Mutating a helical minibinder against a cupin domain protein

The starting design is a 67-residue minibinder that lays its first helix against the target, a cupin type-2 domain-containing protein. All structures and effects described here come from computational prediction, not measurement, and real binding may differ.

Target: MTADQRAAIVLRPGEGRAIDLGNFVMSLKVSGDDTGNAFSLLEAAEPADFGPPMHIHHDCGEAFFVLEGEYRIFVEADEFDCPAGSFIYIPSGLRHGFRVGPLPSRKLNLYAPAAMVGYFDALSAAITSGDVDPARLDEIARANAMEVVGPVPEGYL

Starting design: KIDVWAVRYLYYKLKYFIKEEAKNNPEEKERLIAKLAKLSLEELREIYFGPGNDEELMEKIRKEVNQ

Predicted starting complex, target first:
Amino acid sequence: MTADQRAAIVLRPGEGRAIDLGNFVMSLKVSGDDTGNAFSLLEAAEPADFGPPMHIHHDCGEAFFVLEGEYRIFVEADEFDCPAGSFIYIPSGLRHGFRVGPLPSRKLNLYAPAAMVGYFDALSAAITSGDVDPARLDEIARANAMEVVGPVPEGYL
Amino acid sequence: KIDVWAVRYLYYKLKYFIKEEAKNNPEEKERLIAKLAKLSLEELREIYFGPGNDEELMEKIRKEVNQ
Repeated sequence: MTADQRAAIVLRPGEGRAIDLGNFVMSLKVSGDDTGNAFSLLEAAEPADFGPPMHIHHDCGEAFFVLEGEYRIFVEADEFDCPAGSFIYIPSGLRHGFRVGPLPSRKLNLYAPAAMVGYFDALSAAITSGDVDPARLDEIARANAMEVVGPVPEGYL
Repeated sequence: KIDVWAVRYLYYKLKYFIKEEAKNNPEEKERLIAKLAKLSLEELREIYFGPGNDEELMEKIRKEVNQ
């Protein structure tokens, strides 16, 4: 139902629901249930050279705010070097991806309207189960209105 | 632990290679991708890192998915 807007949510540094993704953890700060579907917000502490495949979010815009380190952000045919303090907004429908720089980096991930928490939770469950095939990855992406449209820009392995 | 990120990396790398290389043969493209989607991490690693050069990558894909 609608989130209770009378109560503030106040989180200390590092607080939030942990989503264990194996080689890093995301921290969920607010979900769509908390915000009446207005947005969701997570913090990601990501390893050096990590990055997703190129993709499109069909049901939300995505914003990053770099807290520490640096990211290379790919949007359509453009690339941007984004050190700590950078803000990036990617409207729904644009092809995008990123690579973490040479050192582990941290950023906020915001999705508006609220989105993508289910994606990260499903990946975390796949890691916990120890068993995932590529069809499952496609299913998880589709269930969260995420369309993969290209490979990881230069791989992380 | 499961290396979900390796599965994700290898799967989408190979999927988009197939899409480009077989773009003029939609039935073959769709068949290869459907079979690729069922492979294990070990099978994906064998295709990408196994013997043979990059020029042989489509043949490596066909061999692995046709088992």

Near the beginning of that helix, binder Val4 and Trp5 meet hydrophobic target residues including Phe24, Phe50, Leu123 and Ile127. Farther along, binder Tyr11, Tyr12 and Lys15 gather around target Asp138, and binder Tyr16 lies along the target strand from Val148 to Gly150. Each design below mutates the running best, initially this sequence.

The first design carries A37S. Binder Ala37, in the second helix, rests against target Ala135, and their backbones share a hydrogen bond. Predicted affinity decreases sharply, and the binder cannot be placed reliably. Serine has the same backbone groups, so its hydroxyl may be too large or polar for this close approach. Alanine stays.

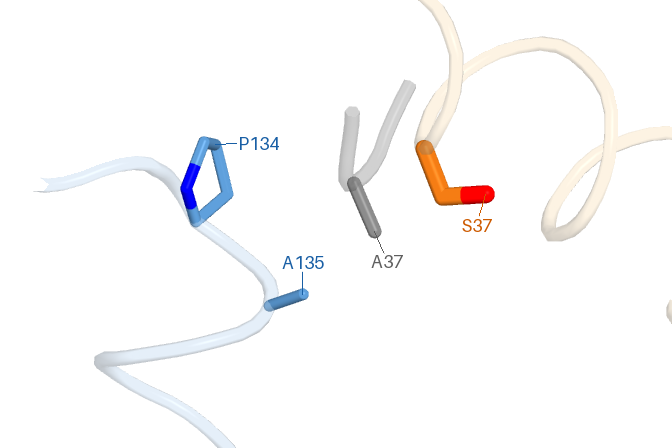
A37S is overlaid on the earlier pose beside target Pro134 and Ala135, with the old side chain gray, the new one orange and target residues blue. Throughout, dashed lines are the polar contacts of just the one model drawn; the discussion ignores those that don't recur across predictions.

W5Y+Y11W changes two rings in the first helix. Binder Trp5 contacts target Leu21, Phe24, Phe50 and Leu123 and hydrogen bonds to Asn23 and the Leu21 backbone; binder Tyr11 touches target Pro134 and hydrogen bonds to Asp138. The modelled interaction gets much weaker, leaving no dependable pose, and both mutations are dropped. Tyrosine may fill the hydrophobic site poorly, or tryptophan may crowd position 11.

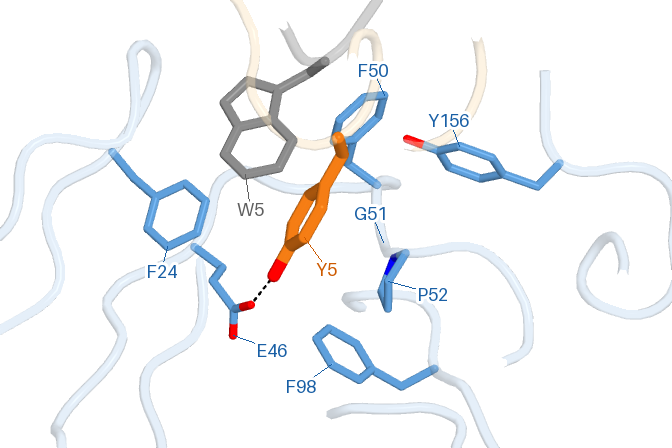
W5Y is shown among target Phe24, Phe50, Pro52 and Tyr156.

In K13R+L36D, the original residues are peripheral: binder Lys13 grazes target Pro151, and binder Leu36 grazes target Pro134. The result is a large predicted loss with an uncertain binding mode, so the pair is discarded. Aspartate, charged and a poor helix former, could disturb the second helix, although the arginine may also contribute.

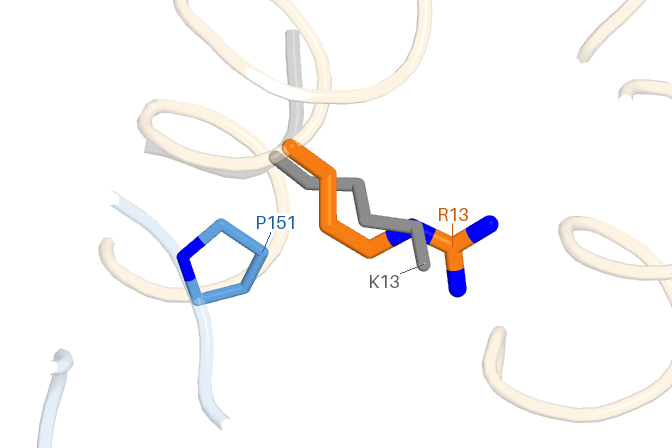
K13R appears next to target Pro151.

Y11R alone replaces the binder ring that lies against target Pro134 and Asp138. It is predicted to destabilize the complex greatly and is not kept. No reliable pose emerges, even though arginine could in principle pair with aspartate. The site perhaps prefers a ring of tyrosine's size, which would also fit the earlier tryptophan design.

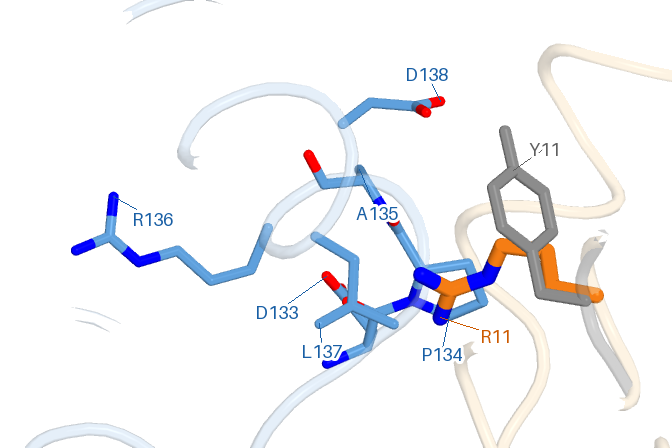
Y11R is overlaid on the earlier pose near target Pro134, Leu137 and Asp138.

L39Y+F49M alters binder Leu39, a loop residue that brushes target Asp133 and Pro134, and binder Phe49, which has no persistent target contact from the third helix. Predicted affinity is essentially unchanged, and the running best stands. Tyr39 remains marginal and Met49 uninvolved. The pose shifts, with gains and losses that may cancel: for example, binder Asp3 replaces Trp5 as the hydrogen bond partner of target Asn23.

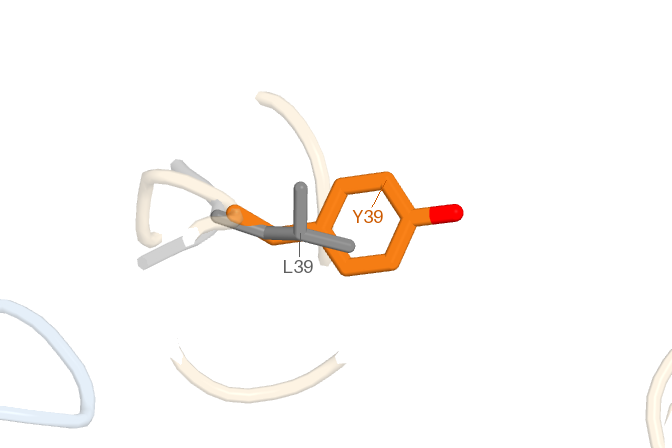
L39Y is shown with no target residue near enough to draw.

Y12L replaces a binder tyrosine that contacts target Pro53 and Val148 and hydrogen bonds to Asp138. A large predicted loss follows, without a trustworthy placement, and tyrosine is retained. Leucine is hydrophobic but shorter and has no hydroxyl, so it probably cannot span the nonpolar patch and the carboxylate.

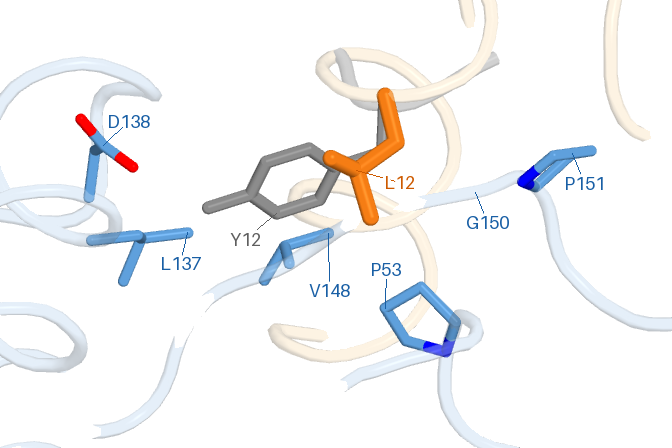
Y12L is shown with target Pro53, Asp138 and Val148.

A6E+V7I changes neighbors in the first helix. Binder Ala6 only skims target Leu157, while binder Val7 meets target Pro134 and Leu137. Predicted affinity increases, and this design becomes the running best. Glu6 has no lasting partner, Ile7 lies against Pro134, and binder Ile2 loses its contact with target Val132. These contacts do not explain the gain, and neither mutation can be credited alone.

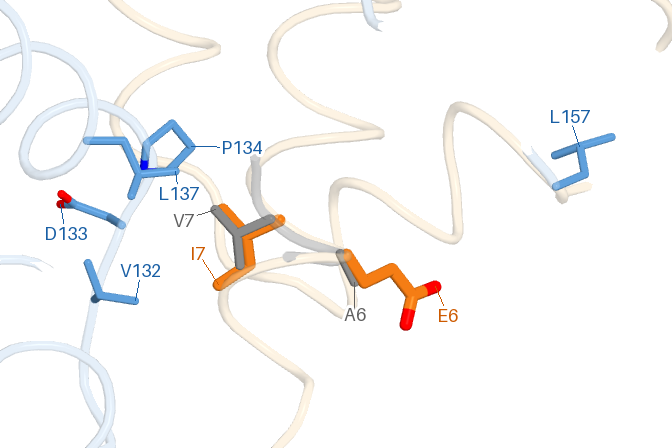
A6E+V7I is shown with target Val132, Pro134, Leu137 and Leu157.

A37S is next made on this new background, at the binder alanine adjoining target Ala135. The modelled interaction becomes far weaker, the pose is unresolved, and the mutation is rejected. The same result on two backgrounds supports the inference that this spot has little tolerance for an added hydroxyl.

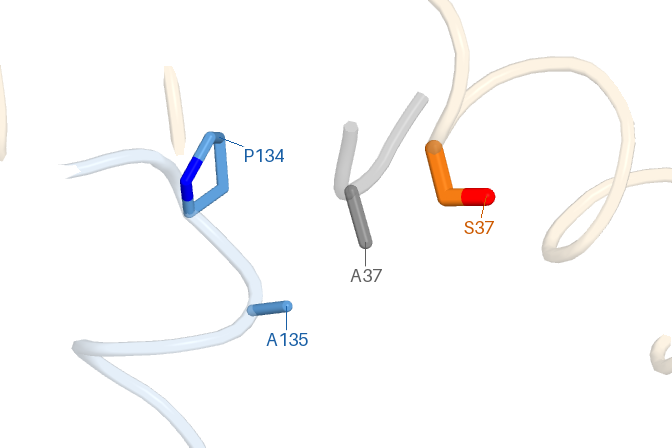
A37S is superimposed on the earlier pose by target Pro134 and Ala135.

R8Q shortens and neutralizes binder Arg8, which hydrogen bonds to the backbone of target Gly51 and touches Pro52, Pro53 and Leu137. The mutation is predicted to stabilize the complex and joins the running best. Gln8 keeps only the Pro53 and Leu137 contacts, but binder Ile2, Val4 and Trp5 gain target Val132, Leu123 and Pro52, respectively. Meanwhile Trp5 loses its hydrogen bond to target Leu21, and binder Tyr11 releases target Asp138. A smaller, uncharged residue may let the helix settle better onto this largely nonpolar surface.

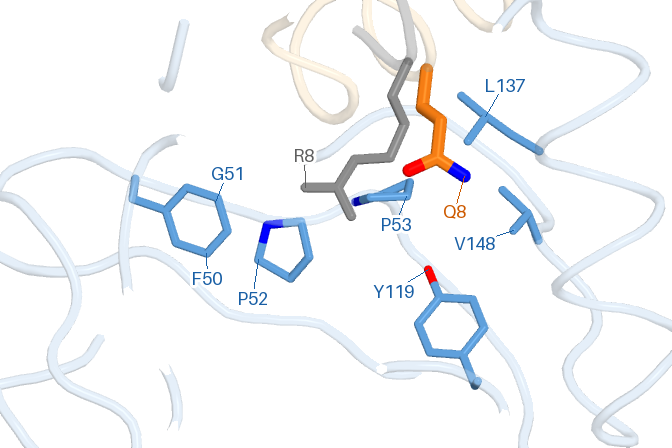
R8Q is shown with target Gly51, Pro52, Pro53 and Leu137.

W5F reduces the binder ring now surrounded by target Asn23, Phe24, Phe50, Pro52, Pro53 and Leu123. The modelled interaction is about as strong as before, and Trp5 stays. Phe5 keeps the phenylalanine and proline contacts and adds target Gly51, while the binder's first three residues engage target Asn23. A nonpolar aromatic ring seems sufficient here.

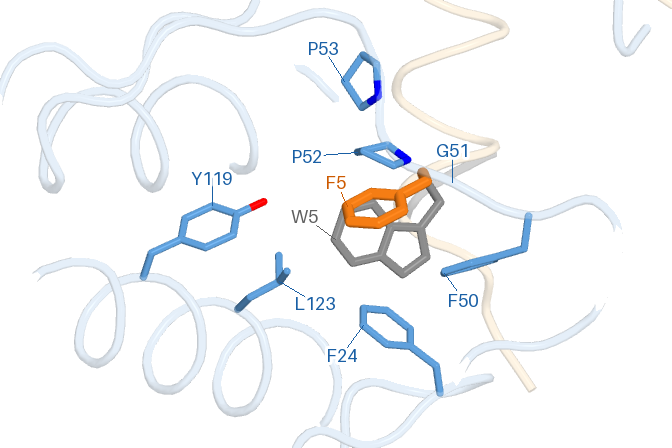
W5F is shown among target Phe24, Phe50, Pro52, Pro53 and Leu123.

K1P+L44F replaces binder Lys1, which forms a salt bridge with target Asp20 and touches Gly22 and Ile127, and binder Leu44, which reaches target Pro134 from the third helix. Predicted affinity falls steeply, no convincing pose remains, and neither mutation is kept. Proline cannot form that side-chain salt bridge, and phenylalanine may be too bulky, but this design cannot separate the effects.

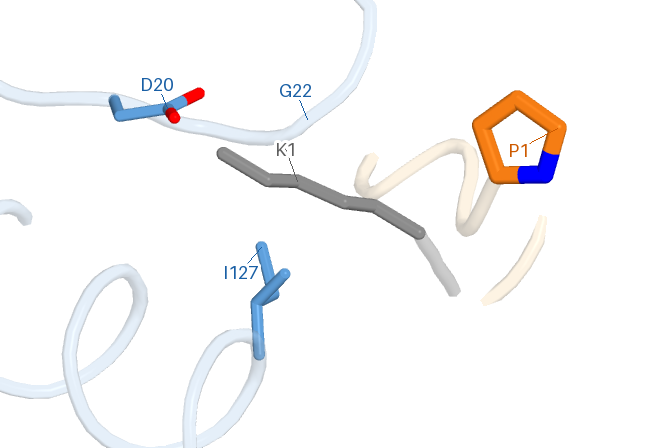
K1P is shown near target Asp20, Gly22 and Ile127.

K1S changes only that lysine, the partner of target Asp20. There is no appreciable predicted gain or loss, so Lys1 remains. Ser1 just brushes target Gly22 and Asn23, and binder Asp3 gains a hydrogen bond to target Tyr156. The salt bridge thus appears dispensable, suggesting that the preceding loss arises from proline itself, from Phe44, or from both.

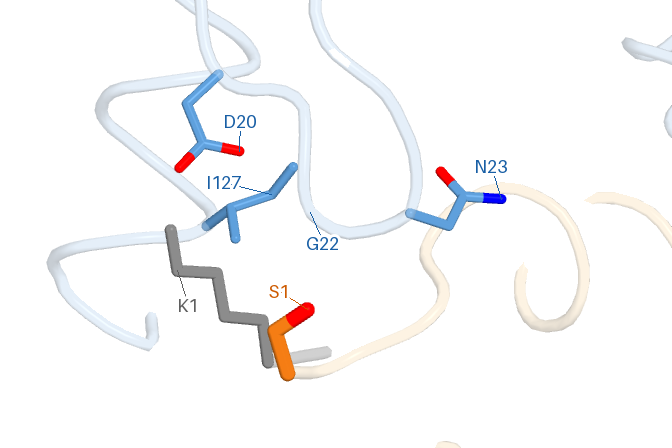
K1S is shown near target Asp20, Gly22, Asn23 and Ile127.

I7L+Q8P alters binder Ile7, by now against target Val132, Pro134 and Leu137, and binder Gln8, against target Pro53 and Leu137. The pair is predicted to destabilize the complex severely and is set aside, its placement uncertain. Proline lacks the amide hydrogen that a helix uses and probably distorts this one, though leucine's different branching could also matter.

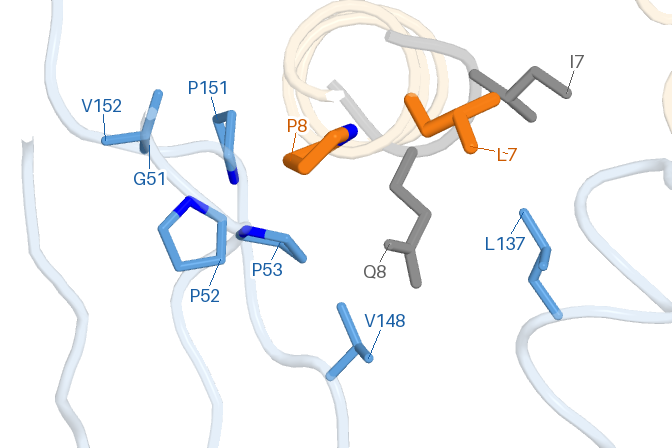
I7L+Q8P is overlaid on the earlier pose near target Pro52, Pro53, Leu137 and Val148.

Y16R exchanges the binder ring that covers target Gly150 and hydrogen bonds to the Val149 backbone. Predicted affinity decreases greatly, with no well-defined pose, and Tyr16 is kept. A flat ring likely suits the exposed backbone at glycine better than a flexible, charged chain does.

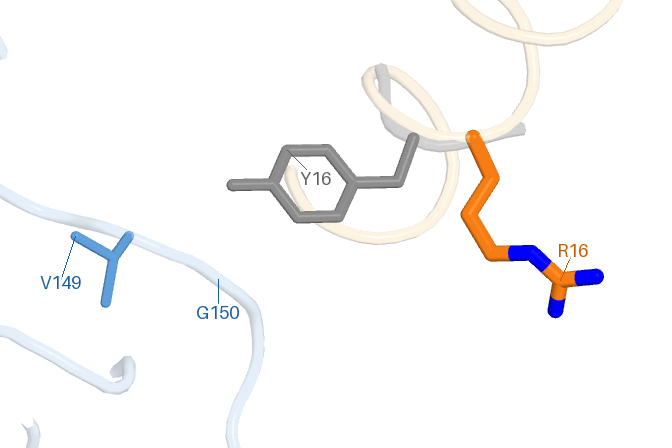
Y16R is overlaid on the earlier pose beside target Val149 and Gly150.

Y9N puts a small amide in place of binder Tyr9, which touches target Pro151, Val152 and Leu157. The modelled interaction gets stronger, giving a new running best. Asn9 hydrogen bonds to the backbones of target Gly51 and Val152 and contacts Pro53, Val152 and Leu157. Binder Asp3 also gains a hydrogen bond to target Tyr156, and binder Lys13 reaches Leu157. The short amide plausibly helps by bridging two target loops.

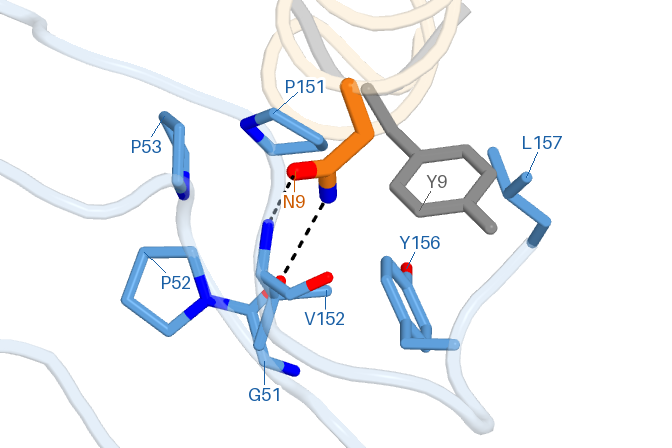
Y9N is shown with target Gly51, Pro53, Val152 and Leu157.

L39E introduces a negative charge at the binder loop leucine that lightly touches target Asp133 and Pro134. The predicted loss is large, the binder has no secure placement, and the mutation is dropped. Since tyrosine is tolerated here alongside F49M, repulsion from Asp133 is a likelier cause than the absence of leucine.

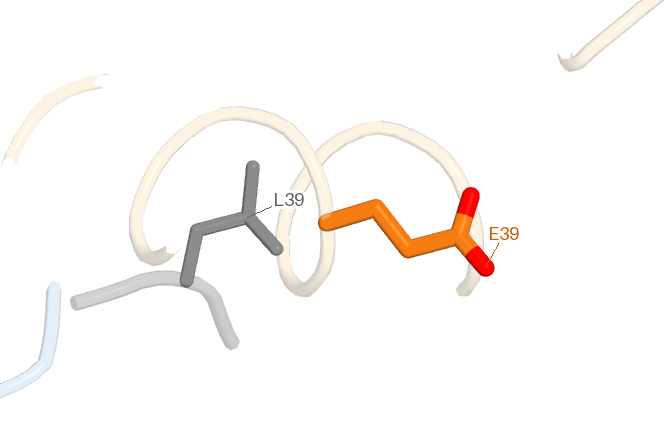
L39E is overlaid on the earlier pose, with no target residue close enough to draw.

The best design overall carries A6E+V7I+R8Q+Y9N. Its predicted affinity is far higher than that of the starting design, and its interface is modelled with confidence.

Final design: KIDVWEIQNLYYKLKYFIKEEAKNNPEEKERLIAKLAKLSLEELREIYFGPGNDEELMEKIRKEVNQ

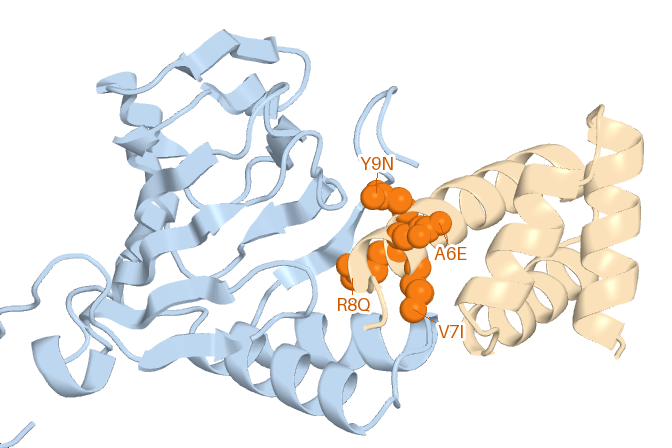
The final complex shows the target in pale blue, the binder in pale orange and the mutated side chains as orange spheres.

Against this target, the predictions favor an intact first helix that carries most of the interface. Aliphatic residues at binder positions 4 and 7 cover target Val132 and Leu137, while tryptophan or phenylalanine at 5 meets target Phe24 and Phe50. Neutral amides suit the middle, with glutamine at 8 and asparagine at 9, the latter bonding to the target's loop backbones. Tyrosines are favored at 11, 12 and 16, facing target Pro134, Asp138 and the strand around Val149, as is alanine at 37 against target Ala135.

The predictions argue against arginine at binder position 11 or 16, leucine at 12, serine at 37 and glutamate at 39. Proline within the first helix and aspartate at 36 are also suspect, although each is seen only alongside another mutation.